Nanobody variants against 6-carboxy-5,6,7,8-tetrahydropterin synthase

The target is bacterial 6-carboxy-5,6,7,8-tetrahydropterin synthase: MLVSREFLLASAHNLPSYRGKCEKIHGHTYKLRITVEGEINEEGLAFDFKKLKEIVEEKVIKILDHTYLNEIIPVPSCENIAIWVWERLKDSLPLVEVRVWESPDTFVTLRIGKEGGE

The starting nanobody, numbered sequentially like the target, is: EVQLVESGGGLVQPGGSLRLSCAASGRSIKSFQVGWFRQAPGQEREFVALIWSIGNFTDYSDSAKGRFTISRDNAKNTVYLQMNSLKPEDTGVYFCAAVNYAEGDKWYWGQGTQVTVSS

The predicted pose of the binder on its target:
């Protein structure tokens, strides 16, 4: 059984410009969807939504929300955010899929097979 | 704890090529994202290339795209940077750096290898 939860991530603070390098550092709201797999237990639950929320908030949202992403991910494309999120969560959750929206209708989807990371 | 040692730097003519190596010890590099950064005299250290632990995904700076290729050999515990079509502005100290994002945000850095592109 697959269980998913969605999160919002506001990546932008306008960092102080220096020496006219005011490239438009644009605030971006990303949406993340984290999908895990679990077996339905005797209580009828495949995975605890509250536990999923807590782990993602602690390992992903606390790190990325309200930050300048370039300080954490050298090239912070939507694709690379998805890879970063996967790396942060892969040992804590039975992770199946990470999806990252950069706009309401534009997204990337990362799914890693059993040996896809090698 | 992982230790990184760069090699392969040197003096080369404009248009020439160099291959940098980053040999890791202490831990397997397989689980690390590994990148190359460079610092020219009087400049801040800048990103050059990154290879992710998953899927062999790679990223390059605008100045490196089309000229440089990052690769990894997990069996040799080594990451490479092939630098082609070198220009004087590529001159600097090249540092290898690694992070295991699954474990945290700490980057481990090598000591650097000098690359000089001069006629």
């Amino acid at each position: 059984m697959l269980v998913s939860r969605e999160f919002l991530l506001a990546s932008a603070h306008n960092l102080p410009s220096y020496r006219g390098k005011c490239e438009k550092i644009h605030g971006h709201t990303y949406k993340l969807r984290i999908t895990v797999e679990g077996e339905i237990n005797e209580e009828g639950l495949a995975f605890d939504f509250k536990k999923l929320k807590e782990i993602v908030e602690e390992k992903v949202i606390k790190i990325l929300d309200h930050t300048y992403l370039n300080e954490i991910i050298p090239v912070p494309s939507c694709e690379n955010i998805a890879i970063w999120v996967w790396e942060r969560l892969k040992d804590s959750l039975p992770l199946v899929e990470v999806r990252v929206w950069e706009s309401p209708d534009t997204f990337v989807t990362l799914r890693i097979g059993k040996e896809g990371g090698e | 704890e992982v230790q990184l040692v760069e090699s392969g730097g040197g003096l080369v003519q404009p248009g020439g090529s160099l291959r940098l190596s980053c040999a890791a010890s202490g831990r397997s590099i397989k689980s690390f994202q590994v990148g190359w950064f460079r610092q020219a005299p009087g400049q801040e250290r800048e990103f050059v290339a990154l290879i992710w632990s998953i899927g062999n995904f790679t990223d390059y700076s605008d100045s490196a795209k089309g000229r440089f290729t990052i690769s990894r050999d997990n069996a040799k515990n080594t990451v490479y940077l092939q630098m082609n079509s070198l220009k004087p502005e590529d001159t600097g100290v090249y540092f290898c750096a690694a992070v295991n994002y699954a474990e945290g945000d700490k980057w481990y850095w090598g000591q650097g290898t000098q690359v000089t592109v001069s006629s």

Every structure and outcome here is a computed prediction, and no binding was measured.

The first mutant combines D59I and Y101L and is predicted to bind better than the starting design. In the binder's CDR2, Ile59 lies against target Val75 and Asn80 but lacks the aspartate's hydrogen bond to Asn80. In CDR3, Leu101 gives up the tyrosine's bond to the target's Ile72 backbone, keeps the Trp84 contact and backbone bond to Arg88, and adds packing against Glu87 and Arg88. The pose also shifts, so neither swap can take sole credit. This mutant becomes the parent, the best design so far, on which further swaps are made.

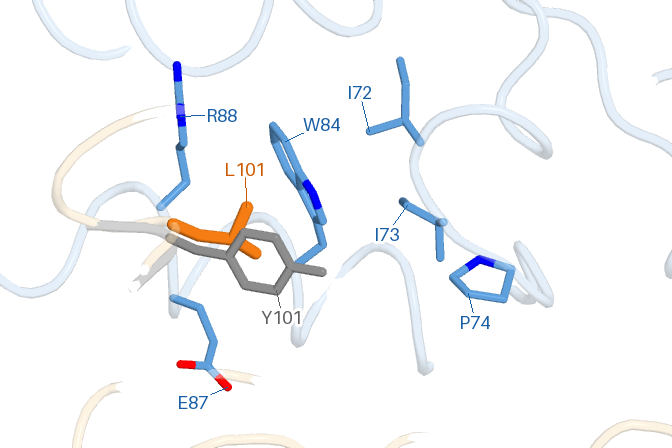
Y101L beside target Trp84, Glu87 and Arg88, with the old side chain gray, the new one orange and target residues blue. These views use one predicted model apiece and draw its polar contacts as dashes; the discussion ignores those that don't recur across predictions.

I59H with L101F is predicted to bind far worse. The model cannot place this mutant reliably. Both swaps put rigid rings where aliphatic side chains met the target, at Val75 and Trp84 respectively, but bulk alone is a doubtful explanation, since position 101 accommodated tyrosine at the start.

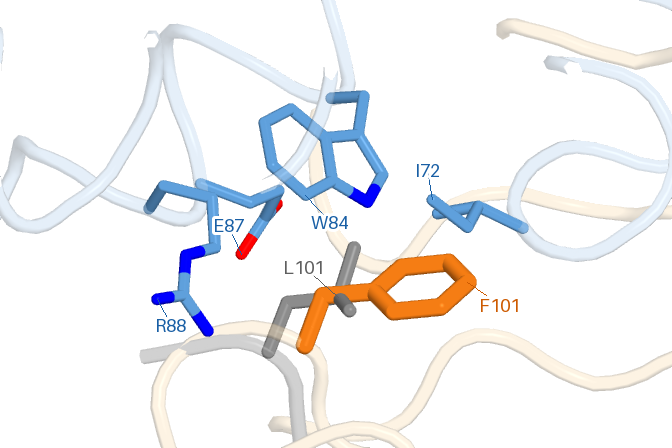
L101F with target Ile72, Trp84, Glu87 and Arg88.

Pairing I59D with D105V is expected to help. The binder's restored Asp59 again hydrogen-bonds to target Asn80, while CDR3 residue 105 trades a salt bridge with target Arg88 for nonpolar contact with Ile63 and Arg88. An exposed salt bridge often earns little, so covering that surface may be worth more, though either swap could supply the gain. Both pass into the new parent.

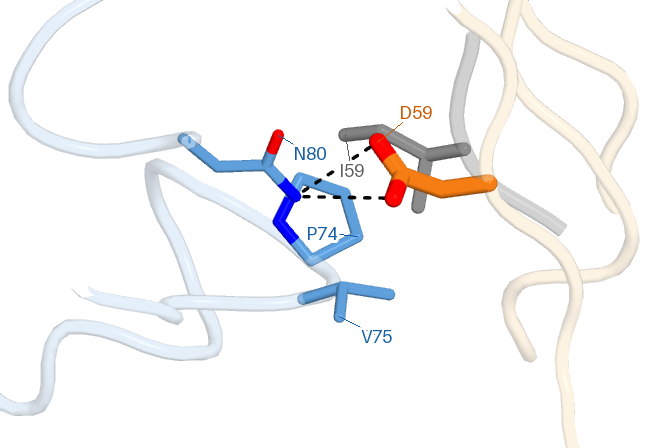
I59D with target Pro74, Val75 and Asn80.

F57K, in CDR2, is predicted to bind better and is carried forward. The binder's phenylalanine only rested against target Ile83. Lysine keeps that contact and adds a hydrogen bond to target Asn80, so a long carbon chain with a polar tip seems to suit these unlike neighbours. Binder Ile54 meanwhile leaves target Glu87 and gains Leu110.

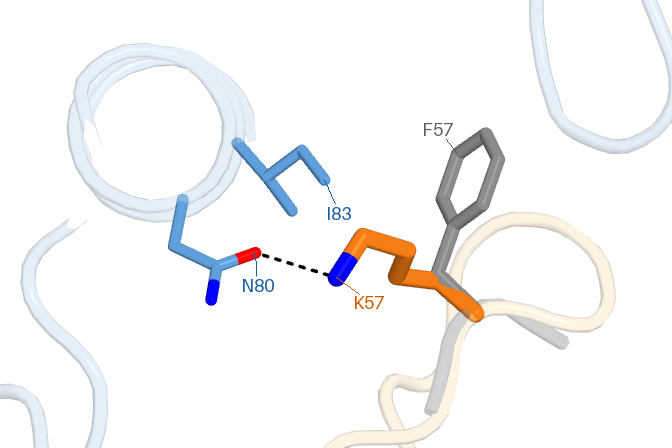
F57K with target Asn80 and Ile83.

W52I together with L101D is expected to hurt badly, and no dependable complex emerges. In the parent, CDR2's Trp52 spans target Ile73, Asn80, Ile83 and Trp84, more surface than isoleucine is likely to cover. Asp101 would bring a negative charge next to target Trp84 and Glu87. Either swap could be responsible.

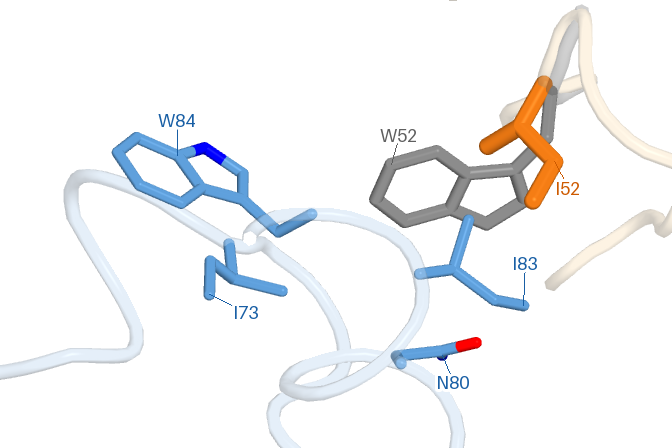
W52I laid onto the parent's pose, with target Ile73, Asn80, Ile83 and Trp84.

The mutant carrying G55I and L101E is predicted to bind much worse. Its position on the target is unresolved. CDR2's Gly55 only grazes target Gly116, and a branched residue might strain the loop, while Glu101 would replace nonpolar contact with a charge that could repel target Glu87.

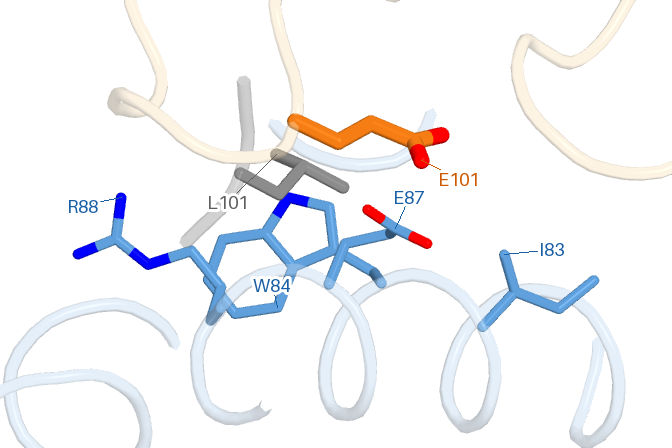
L101E with target Ile83, Trp84, Glu87 and Arg88.

Combining L50R and L101T is also expected to hurt greatly, leaving the docking uncertain. Binder Leu50, in CDR2, just brushes target Pro74, which offers arginine no countercharge. Thr101 is shorter and more polar than leucine and may cover target Trp84 poorly. Their effects cannot be separated.

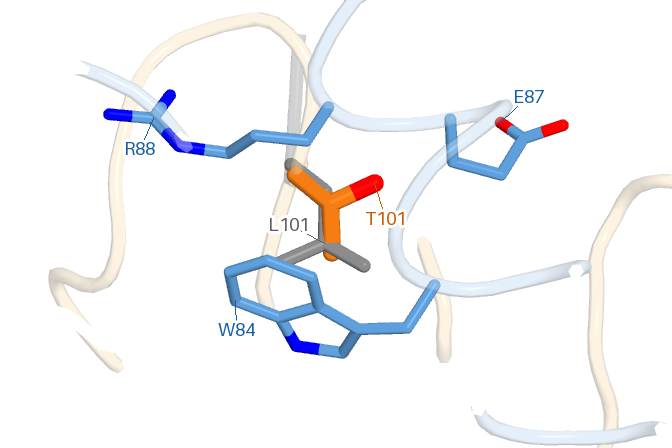
L101T laid onto the parent's pose, with target Trp84, Glu87 and Arg88.

With A102R and E103Y in CDR3, the nanobody is predicted to bind worse. The parent's Ala102 touches target Asp91 and forms a backbone-to-backbone hydrogen bond with Glu87. Arg102 loses that bond and gains a salt bridge to Asp91, but also sits close to the positive charge of target Lys90, which may offset the gain. Binder residue 103 only skims target Arg88, before and after.

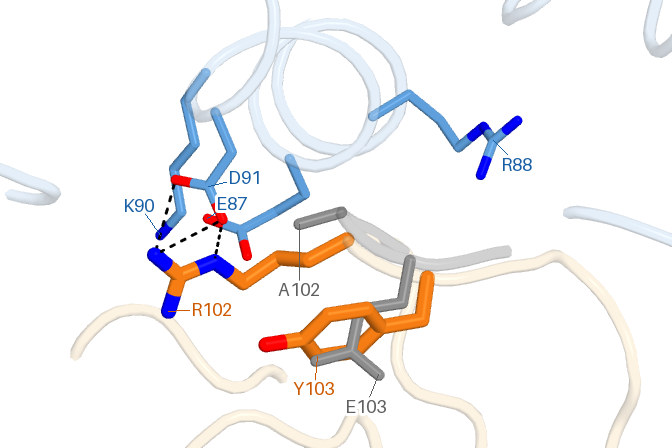
A102R and E103Y with target Glu87, Arg88, Lys90 and Asp91.

N56G is expected to make little difference, so the parent stands. Neither asparagine nor glycine at this CDR2 position keeps a steady contact with the target.

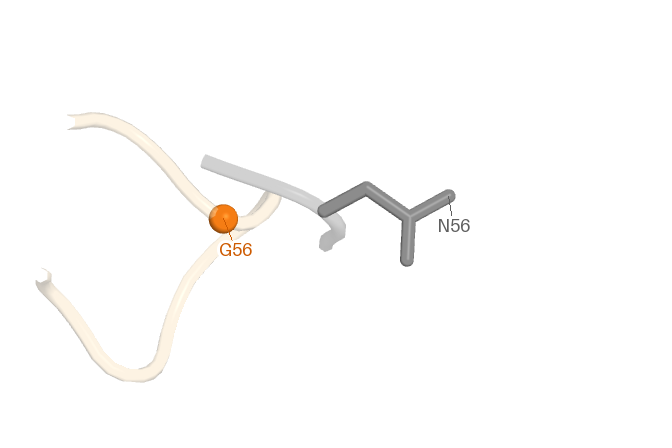
N56G, with no target residue near enough to be drawn.

G55A likewise leaves predicted binding about level, and is not kept. The binder loses its faint contact with target Gly116, apparently at no cost. The loop tolerates a methyl group here, though that does not clear the larger isoleucine tried earlier.

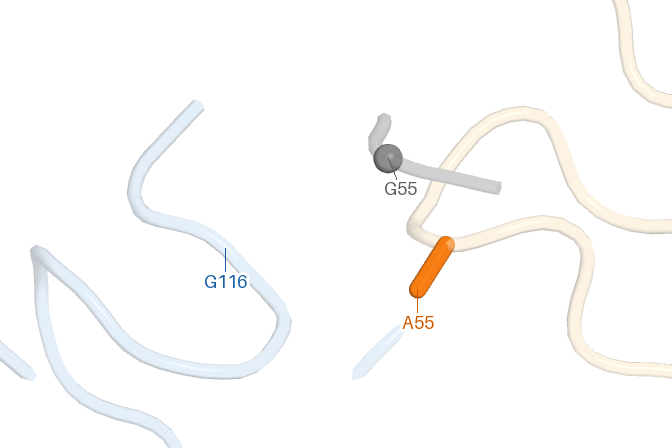
G55A with target Gly116.

L101Q on its own is predicted to bind far worse. Binder Gln101 still lies against target Trp84 and Glu87, keeps the backbone bond to Arg88 and even adds packing there, so its contacts do not explain the drop. Burying a polar amide against the tryptophan may be costly. Elsewhere, binder Ile54 loses target Leu110 and binder Ala102 loses target Asp91. This mutant isolates position 101, making it a plausible contributor to the earlier paired losses.

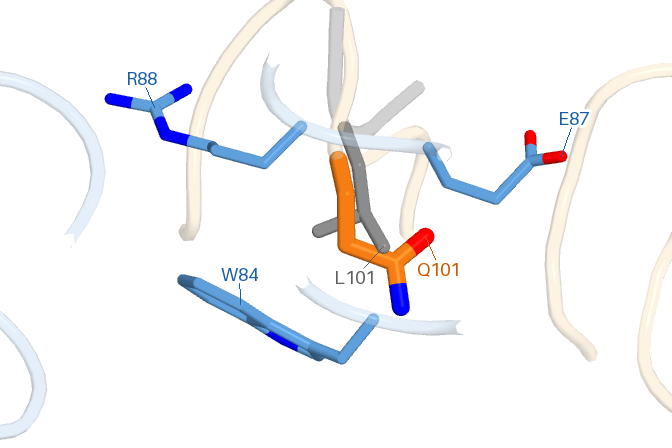
L101Q with target Trp84, Glu87 and Arg88.

For L50N, predicted binding is essentially unchanged, and the parent stays. The binder's marginal contact with target Pro74 disappears, while its Trp52 gains a hydrogen bond to target Asn80 and its Leu101 packs against target Arg88. Leucine seems dispensable at position 50.

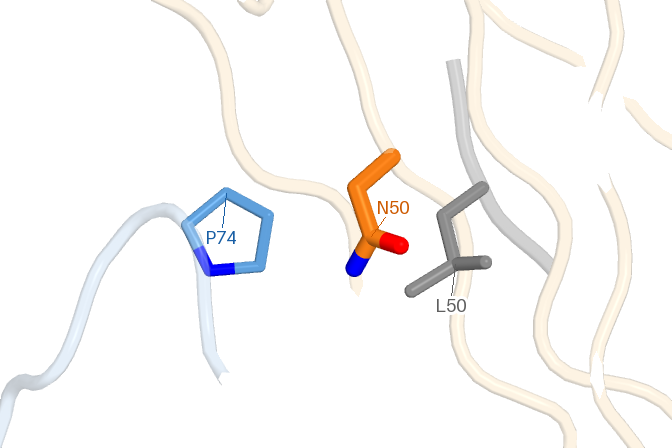
L50N with target Pro74.

I54L with K57Q is predicted to bind about as well as the parent, and is not adopted. Binder Leu54 retains target Ile83 and Leu110 but not Glu115. Binder Gln57 retains Ile83 without the hydrogen bond to Asn80. That bond thus looks optional, unless Leu54 compensates, and may not be the whole reason lysine improved on phenylalanine.

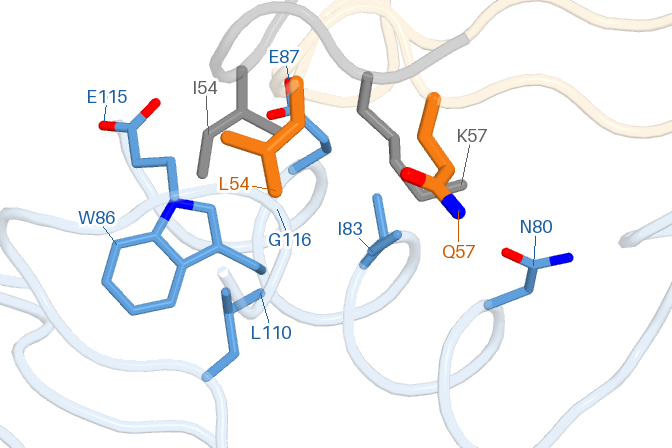
I54L and K57Q with target Asn80, Ile83, Glu87, Leu110 and Glu115.

The single swap S53Y is expected to hurt severely. The model finds no trustworthy placement for it. In the parent, CDR2's Ser53 hydrogen-bonds to target Glu87. Tyrosine also has a hydroxyl, but carries it much farther out, on a ring that probably has no room here.

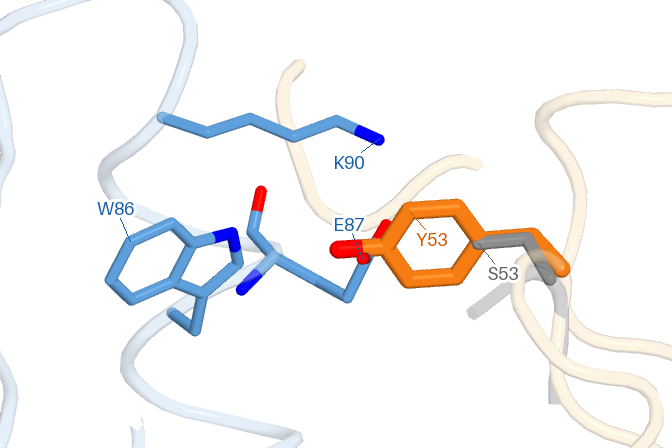
S53Y laid onto the parent's pose, with target Trp86, Glu87 and Lys90.

I54V plus A102L is predicted to bind much worse. The binder's shorter Val54 loses target Ile83, Leu110 and Glu115 and touches Glu87 instead. Binder Leu102 reaches target Lys90 and Asp91 but, like Arg102, lacks the backbone bond to Glu87, hinting that larger residues displace this part of CDR3. Binder Trp52 also loses target Ile73. The cost cannot be assigned to one swap.

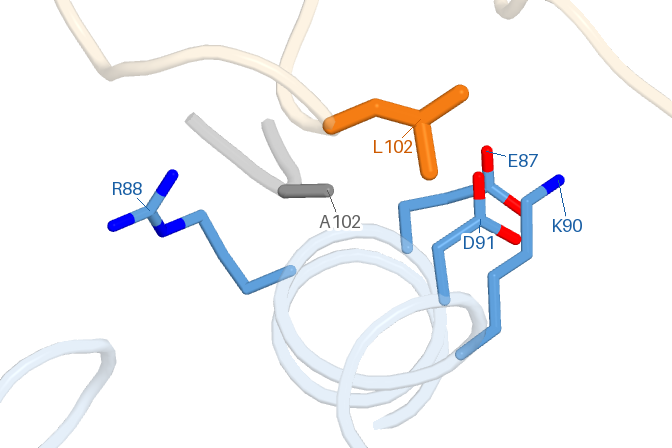
A102L with target Glu87, Arg88, Lys90 and Asp91.

A large loss of binding is predicted for I54E with L101R, whose docking is too uncertain to interpret. Both swaps charge a nonpolar binder position. Glu54 would face target Ile83 and Leu110 with the acidic Glu115 nearby, and Arg101 would sit by target Trp84 and the like-charged Arg88.

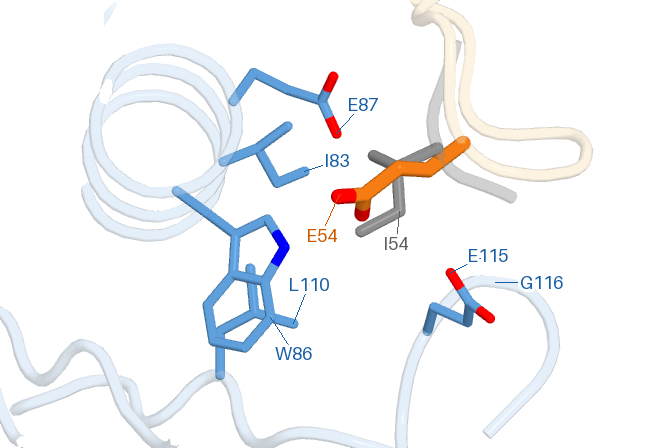
I54E laid onto the parent's pose, with target Ile83, Glu87, Leu110 and Glu115.

N56D combined with K57F is expected to hurt substantially. Binder Asp56 makes no steady contact, and Phe57 keeps target Ile83 but cannot hydrogen-bond to Asn80. The pose shifts, with binder Trp52 losing target Ile73 and binder Ile54 losing Ile83 and Leu110. The direction agrees with the earlier gain from F57K, although the added negative charge may contribute.

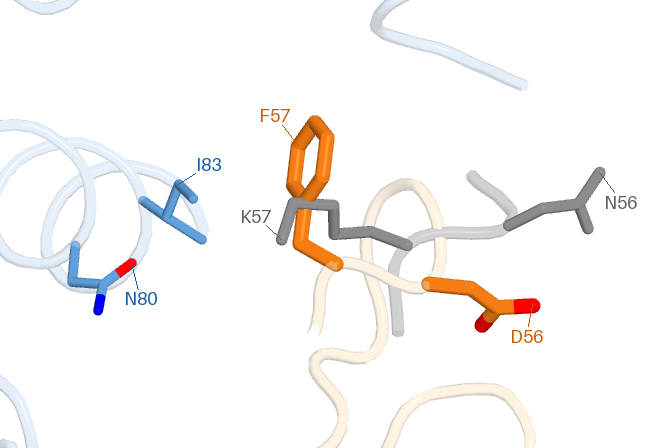
K57F and N56D with target Asn80 and Ile83.

The best design overall is the parent carrying F57K, Y101L and D105V, with Asp59 back as it began. It is predicted to bind far better than the starting nanobody, though its modelled interface is only moderately certain.

Its sequence is: EVQLVESGGGLVQPGGSLRLSCAASGRSIKSFQVGWFRQAPGQEREFVALIWSIGNKTDYSDSAKGRFTISRDNAKNTVYLQMNSLKPEDTGVYFCAAVNLAEGVKWYWGQGTQVTVSS

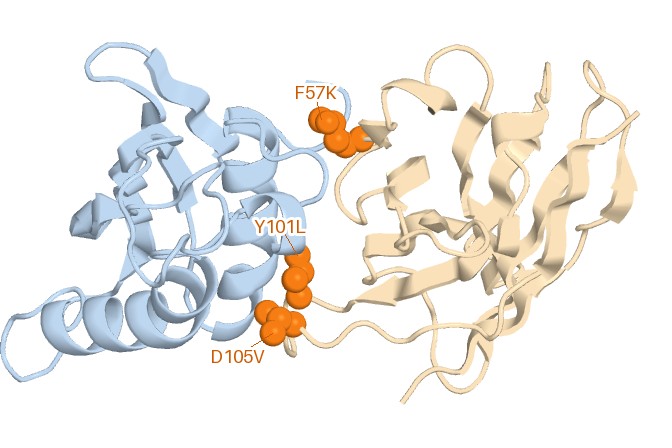
The whole final complex, with the target pale blue, the binder pale orange and side chains that differ from the start as orange spheres.

The predictions favor nonpolar cover of the target's helical face around Ile83 and Trp84, edged with hydrogen bonds. In the binder, that means a broad aromatic at 52, isoleucine or leucine at 54 reaching target Leu110, and leucine at 101 against target Trp84. Binder Val105 extends this cover to target Ile63, and framework Phe47 meets target Pro74 and Val75, though neither is tested alone. The favored polar contacts are binder Ser53 to target Glu87, and binder Asp59 and Lys57 to target Asn80, with glutamine a possible alternative at 57. A small residue at 102 appears to preserve the backbone bond to target Glu87.

The predictions argue most directly against glutamine at binder position 101, tyrosine at 53 and phenylalanine at 57. Paired swaps also caution against charges at 54 or 101, shrinking 52 or 54, and enlarging 102. Binder positions 50, 55 and 56 accept the modest swaps tried singly, with no predicted gain.